Engineering an antibody Fv against HslJ

The target was the heat shock protein HslJ from Rhodobacterales, possibly a single domain of it. Its binding site consisted mainly of an extended loop and neighbouring strands.

Target sequence: MTRIILAFALALITLSACKKDETVAGYDGEKLWILTEIDGVEFAARATLLFGEDNKVTGQAPCNSFFTKQTKPYPWIGFDPIGSTRMACPEMNKETLFFNTLGKMTLAEVSGDVMILSNDSGRQMVFKAAPTDG

Starting Fv: VH: EVQLVESGAEVKKPGASVKVSCKASGYYFSFSIFTWVRQAPGQGLEWMGWIDIARGNTNYAQRLQGRVTMTTDTSTSTAYMELRSLRSDDTAVYYCARDQIMYYSDGSYTSPPWGQGTLVTVSS VL: DIQMTQSPSSLSASVGDRVTITCRASQSVYSYLNWYQQKPGKAPKLLISAASILQSGVPSRFSGSGSGTDFTLTISSLQPDDFATYYCQQEYSTPYTFGQGTKLEIK

In silico complex, binder last:
Amino acid sequence: MTRIILAFALALITLSACKKDETVAGYDGEKLWILTEIDGVEFAARATLLFGEDNKVTGQAPCNSFFTKQTKPYPWIGFDPIGSTRMACPEMNKETLFFNTLGKMTLAEVSGDVMILSNDSGRQMVFKAAPTDG
Amino acid sequence: EVQLVESGAEVKKPGASVKVSCKASGYYFSFSIFTWVRQAPGQGLEWMGWIDIARGNTNYAQRLQGRVTMTTDTSTSTAYMELRSLRSDDTAVYYCARDQIMYYSDGSYTSPPWGQGTLVTVSS
Amino acid sequence: DIQMTQSPSSLSASVGDRVTITCRASQSVYSYLNWYQQKPGKAPKLLISAASILQSGVPSRFSGSGSGTDFTLTISSLQPDDFATYYCQQEYSTPYTFGQGTKLEIK
Repeated sequence: MTRIILAFALALITLSACKKDETVAGYDGEKLWILTEIDGVEFAARATLLFGEDNKVTGQAPCNSFFTKQTKPYPWIGFDPIGSTRMACPEMNKETLFFNTLGKMTLAEVSGDVMILSNDSGRQMVFKAAPTDG
Repeated sequence: EVQLVESGAEVKKPGASVKVSCKASGYYFSFSIFTWVRQAPGQGLEWMGWIDIARGNTNYAQRLQGRVTMTTDTSTSTAYMELRSLRSDDTAVYYCARDQIMYYSDGSYTSPPWGQGTLVTVSS
Repeated sequence: DIQMTQSPSSLSASVGDRVTITCRASQSVYSYLNWYQQKPGKAPKLLISAASILQSGVPSRFSGSGSGTDFTLTISSLQPDDFATYYCQQEYSTPYTFGQGTKLEIK
């Protein structure tokens, strides 16, 4: 009980401290976010997010380059529309899962090198920042 | 609403080169693949190749290898296809297509746009 | 290169007919197969992607099926607007080759 409560409190404190200025608008160098998990399951293909100026978001899905717009300010997030190229590749099922899940995310939480996207239906995506050389 | 507008018709002599332009409207030009397809009079469609701006690479049909170059100019949102050492059998309508699909939250989506076609006539 | 062979090369049919056009790939393209419609003087129009996904604004009388090497475009009840040339195209491996086309004419 105490350990669980403490972990939640630490997560909430760190996410609140990092929310506004260390994600899209306040970070001088843009972080490349690499997807590691969807709903607690390892995502065994490459998928990335990069937040840019003017609510622009770009990335790589398993098969295609894509772009979208951030429709709500941090920490409430939304991605609509999602535009992509149309190349086929063996990972198309994972790409479909990635786009479908991303389009349903409504909340973003950032703590250091970890970003968690989630929604009210309990879906979750975990990203890690790409390593800096260094 | 995405539109592709190609350059006007051209008449060339054998051995010359042609460069067809394809101007795109809309945003995110740099995250596009532009595909070129040609069609000789009364014939079927022939895939020529594509240029992937985001990955910085091209892929050309083998039978055109060494004669074709596809480029882009991001500042003008324009894709180009240049075909060199023209022969009479290069007479065709040249189409550009933007290989891009947009998905919206209401479940709607757009089909990939095509240019109107550019007639290139190669005659002696 | 993956060769795409359409059958038939031309077809005469009446309004109201059910029309079937086939496309065979020289090797598996899985489901990465498009169908296009082209009318004289116009750019091709994408009807179906990924073998069976009907594009926005395309009438529901058009359908696609198949996977691997054998694919079918079906028009369930032919309309006057459907007289055109139809092309399949594989998008599995470059060059993304087209079939030779099927010209659909009114009988």

Binder residues carry the prefix H: (heavy chain) or L: (light chain), target residues carry none, and numbering is sequential along each chain. Nothing here was measured; every structure and effect is a prediction.

In the starting design, CDR-H3 followed the target loop from D80 to R86, with backbone hydrogen bonds joining H:I101 to S84 and H:Y103 to I82. CDR-H1 aromatics covered F67, while H:D99 and L:E91 formed salt bridges with R86. Each variant was compared with the baseline, the best design up to that point.

H:M102V + H:Y103F + L:Y32W was predicted to impair binding severely. H:M102 had rested against F67, P81 and G83, and L:Y32 had touched A88 and M92 while hydrogen bonding to the C89 backbone. Bulkier tryptophan may have fitted poorly there, but the variant could not be placed reliably on the target, leaving the cause open.

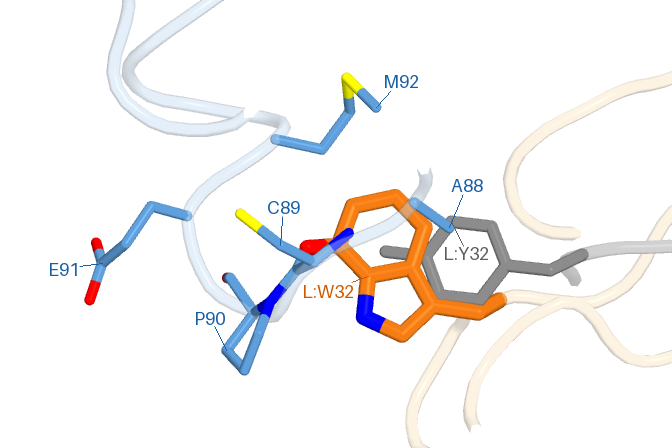
L:Y32W near A88, C89 and M92, with the old side chain gray, the new one orange and target residues blue. Here and below, any dashes link polar atoms that lie close in one sampled model; a bond that most other predictions lack is treated as absent in the text.

With H:M102V + H:P112G, predicted affinity decreased. The mutations shortened the side chain facing F67 and removed a proline that lay against R86. No dependable complex emerged, although glycine might have loosened CDR-H3.

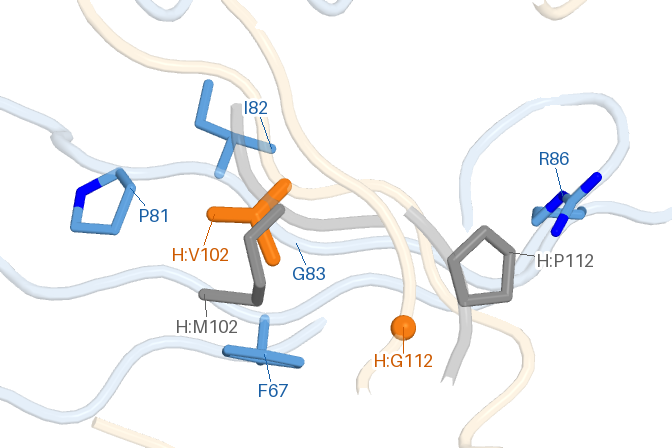
H:M102V + H:P112G with F67, P81, G83 and R86.

H:R55E + H:D99G + H:M102L was expected to be a weaker binder. It gave up the arginine that hydrogen bonded to Q60 and the C63 backbone, along with the aspartate paired with R86. Either loss could have mattered, as could the branched leucine, but the new contacts were uncertain.

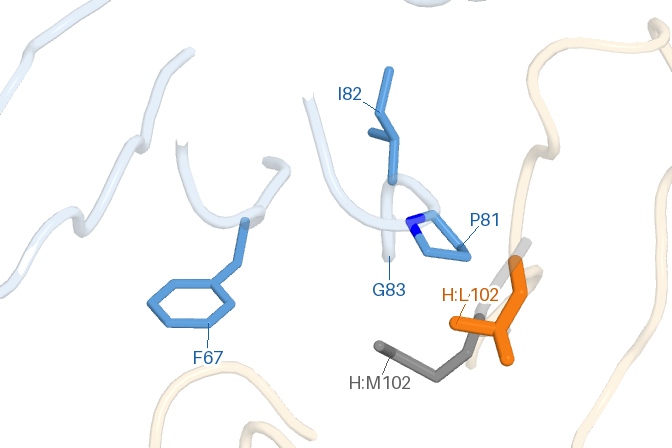
H:M102L beside F67, P81 and G83.

H:S32N + H:Q100E + H:Y104K was predicted to diminish binding sharply. H:S32 had only grazed T85, whereas H:Q100 had contacted F67 and H:Y104 had covered P81. Placing charges beside these nonpolar residues was plausibly costly, though no trustworthy structure showed it.

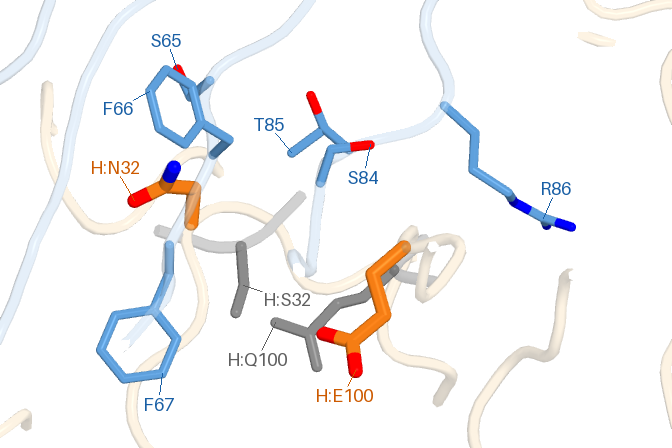
H:Q100E + H:S32N near F67, S84 and T85.

Predicted affinity also fell steeply for H:F31T + H:Q100N + H:M102Y. All the original residues had touched F67, and H:F31 had reached T58 as well. The binding geometry was unresolved, but changing so much around one aromatic ring probably spoiled the fit.

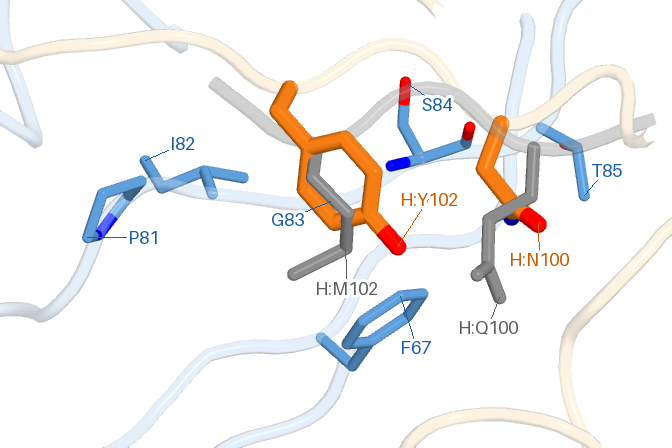
H:M102Y + H:Q100N around F67, P81 and G83.

H:M102V + L:S31D was predicted to be harmless but offered no clear gain, so it was not kept. Valine retained P81 and G83 but no longer reached F67. L:D31, like the serine before it, found no steady partner, and L:Y32 lost its hydrogen bond to C89. Valine was apparently tolerable, which suggested that its companion mutations had contributed to the earlier losses.

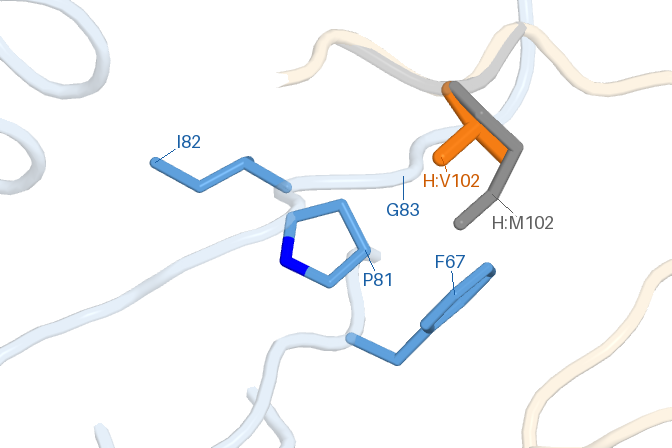
H:M102V alongside F67, P81 and G83.

H:Q100N + H:I101F + H:S105I was expected to be a much weaker binder. Isoleucine could not reproduce the side-chain hydrogen bond from H:S105 to D80, and phenylalanine added bulk where H:I101 had met S84 and R86. Without a reliable placement, both explanations remained tentative.

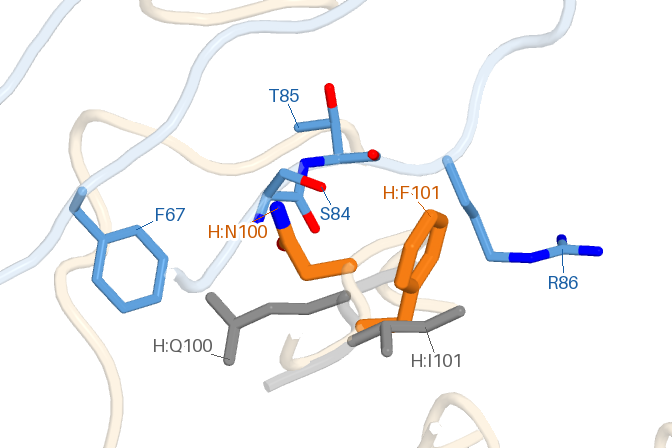
H:I101F + H:Q100N near F67, S84 and R86.

H:F31Q + H:I101Q + H:Y104F was predicted to be harmful. It preserved a ring at the position facing P81, but substituted polar glutamines for residues that had leaned on T58, F67 and R86. Poorer nonpolar packing was a possible cause, though the complex was ill defined.

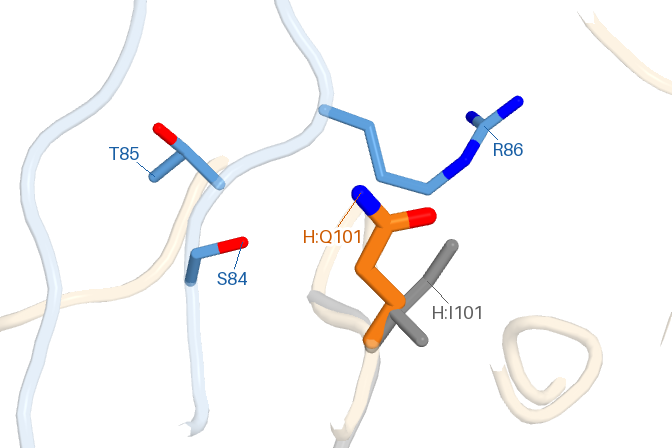
H:I101Q beside S84, T85 and R86.

H:Y103F + H:Y104I + H:Y109L was predicted to improve binding and became the baseline. The binder shifted, and CDR-H3 slid along the target loop by one residue. The backbone bond to I82 passed from H:Y103 to H:I104, and that to S84 from H:I101 to H:M102. H:F103 now covered P81 and G83, H:I104 nestled against I82, S84 and F99, and H:L109 reached R86, where tyrosine had made no lasting contact.

Elsewhere, H:I101 replaced H:Q100 on F67 and H:R55 gained contacts with A61 and N64, while H:D99 lost its salt bridge. The new hydrophobic packing probably outweighed that loss, although no single mutation could be credited.

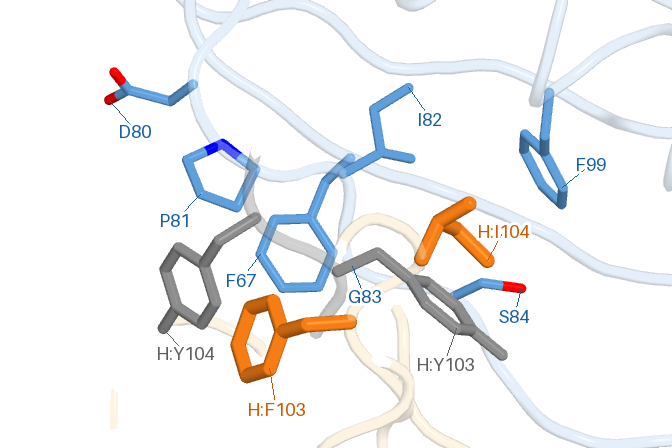
H:Y103F + H:Y104I with P81, I82, G83, S84 and F99.

For H:I101T + H:F103S + L:Y32N, predicted affinity decreased greatly. The original residues had covered F67, P81 and A88, respectively. Their smaller, polar replacements presumably buried less of this surface, and no convincing arrangement was found.

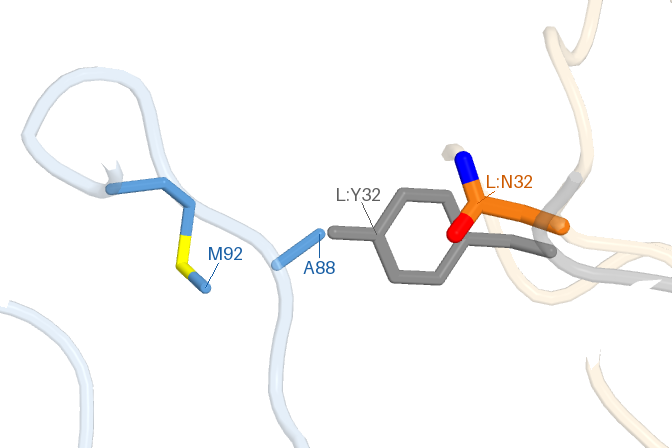
L:Y32N near A88 and M92, with the variant superimposed on the earlier design's pose.

H:R55Y + L:A50W was predicted to be very harmful. Arginine had hydrogen bonded to the backbone of A61, C63 and N64, whereas tyrosine bonded to that of G59 and Q60. The binder moved, and H:I104 lost touch with S84. L:W50 settled against R86, which alanine had only brushed, and H:D99 regained its salt bridge, but these gains apparently did not compensate.

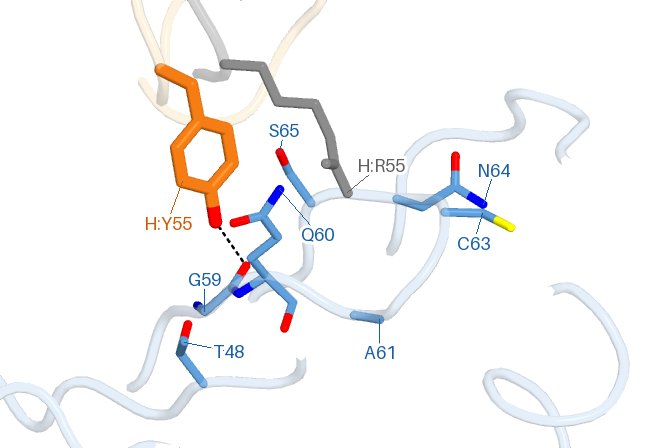
H:R55Y among G59, Q60, A61, C63 and N64.

H:M102V + L:S31D, tried on the current baseline, was predicted to boost binding and was carried forward. Valine kept methionine's backbone bond to S84 and its contact with R86, and added packing against S84. L:D31 formed a salt bridge with R86 where serine had lacked a partner, and L:Y32 also met that arginine. This pair had been neutral before, so the shift of CDR-H3 had probably created a setting that suited it. Valine's preference for an extended backbone may also have helped.

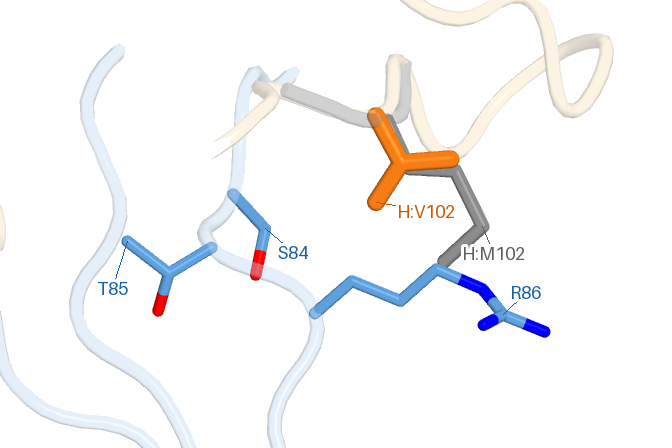
H:M102V next to S84, T85 and R86.

H:Y28I + H:I33S + L:Y32I was expected to be a far weaker binder. H:Y28 had contacted F67, H:I33 had met T85 and M87, and L:Y32 had lain against R86 and A88. Shrinking them all likely eroded packing across the site, but the new geometry could not be established.

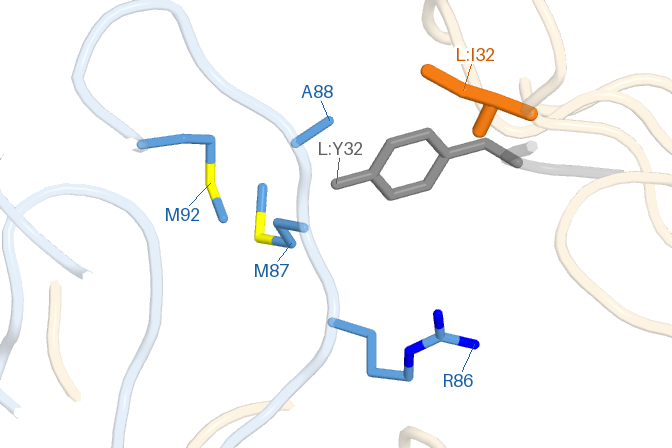
L:Y32I near R86, M87 and A88.

Predicted affinity increased with H:R55K + H:Q100P + H:P112G, which became the baseline. Lysine preserved arginine's charge, its bond to the C63 backbone and its packing on N64, but lost its other contacts. H:Q100 had only skimmed the target, and H:P100, H:P112 and H:G112 made no steady contact. The contacts did not explain the gain; altered conformational preferences in CDR-H3 were one possibility.

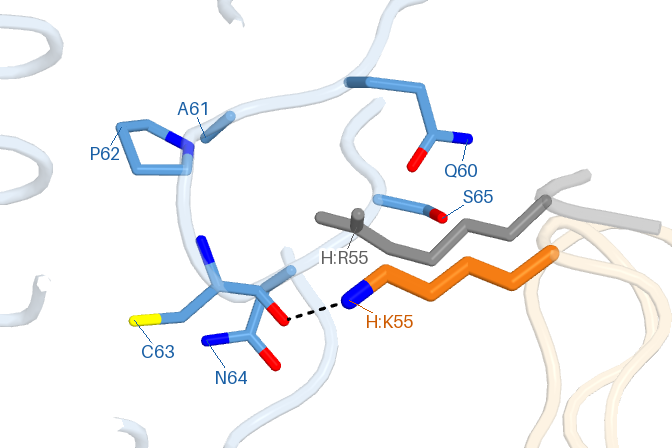
H:R55K beside Q60, C63 and N64.

H:I101T + H:V102W + H:I104K was predicted to impair binding heavily. The backbone hydrogen bonds survived, but side-chain packing thinned: threonine lost S84 and T85, tryptophan lost S84, and lysine lost I82 and S84. Backbone pairing thus seemed insufficient without closely fitting nonpolar side chains.

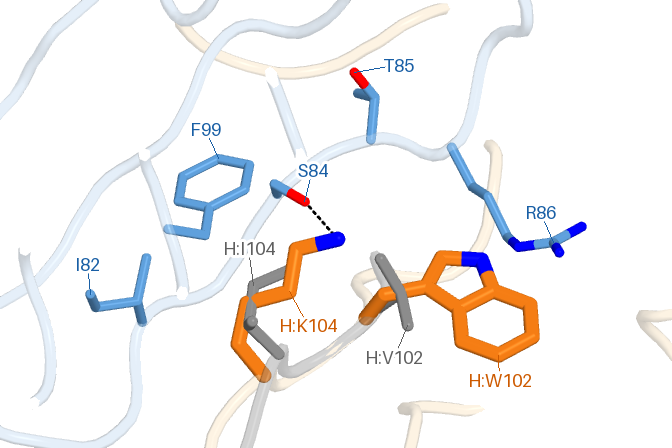
H:V102W + H:I104K with I82, S84, R86 and F99.

H:Y28L + L:Y32E was predicted to diminish binding greatly. Leucine still touched F67, but glutamate abandoned tyrosine's contacts with R86 and A88. L:E91 replaced L:D31 as the salt-bridge partner of R86, and L:Y92 lost its contact with A88. An extra negative charge appeared to be a poor substitute for a ring against this arginine, though the heavy-chain mutation may have contributed.

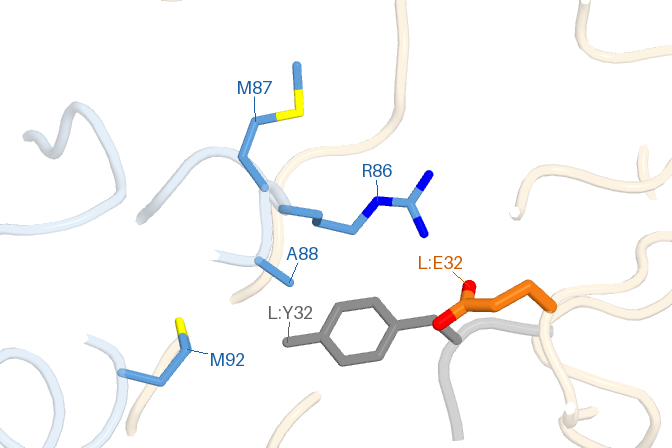
L:Y32E near R86 and A88.

With H:W50Q + L:A50E, predicted affinity decreased. Glutamine scarcely reached M87, which tryptophan had covered, and L:E50 found no stable partner. The L:D31 salt bridge also disappeared, as did the packing of L:Y32 on R86 and L:Y92 on A88. The cost could therefore have arisen on either chain.

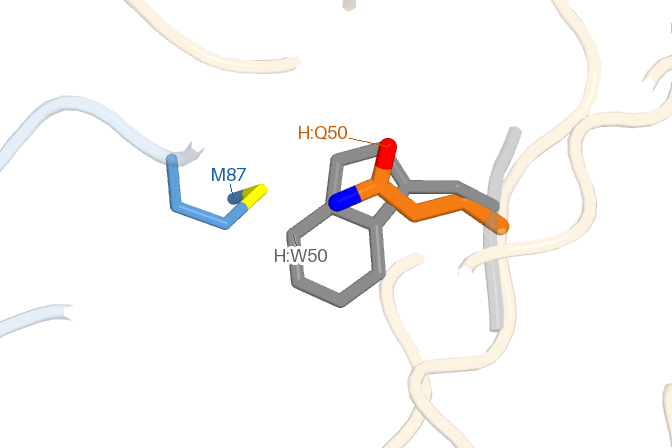
H:W50Q beside M87.

The best design overall carried H:R55K + H:Q100P + H:M102V + H:Y103F + H:Y104I + H:Y109L + H:P112G + L:S31D. It was expected to be a far stronger binder than the starting Fv, and its interface was modelled with confidence.

Final Fv: VH: EVQLVESGAEVKKPGASVKVSCKASGYYFSFSIFTWVRQAPGQGLEWMGWIDIAKGNTNYAQRLQGRVTMTTDTSTSTAYMELRSLRSDDTAVYYCARDPIVFISDGSLTSGPWGQGTLVTVSS VL: DIQMTQSPSSLSASVGDRVTITCRASQSVYDYLNWYQQKPGKAPKLLISAASILQSGVPSRFSGSGSGTDFTLTISSLQPDDFATYYCQQEYSTPYTFGQGTKLEIK

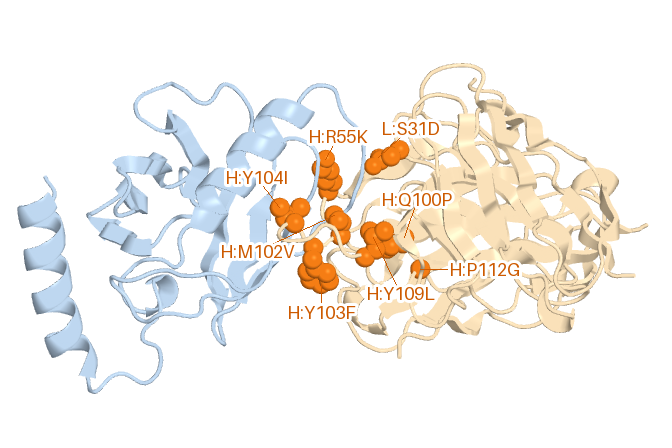
The whole final complex, with the target pale blue, the binder pale orange and side chains that differ from the start as orange spheres.

For this target, the predictions favored a CDR-H3 paired with the extended loop, through backbone bonds from H:V102 to S84 and from H:I104 to I82. Hydrophobic side chains supported that pairing: branched H:I101 on F67, compact H:V102 on S84 and R86, aromatic H:F103 on P81, and H:I104 on I82 and F99. Around this core, they favored aromatic H:Y28 and H:F31 on F67, nonpolar H:I33 and H:W50 on M87, and a flexible, positive hydrogen-bond donor such as H:K55 near the C63 backbone. R86 was best served by an acid, L:D31, together with a ring, L:Y32, while L:Y92 helped cover A88.

The predictions disfavored combinations that made the CDR-H3 core polar or charged, put a large aromatic in place of H:V102 or H:K55, or removed the rings of H:F31, H:W50 or L:Y32. Because mutations always came in groups, these preferences are inferences, and they apply most safely when CDR-H3 keeps the same alignment along the target loop.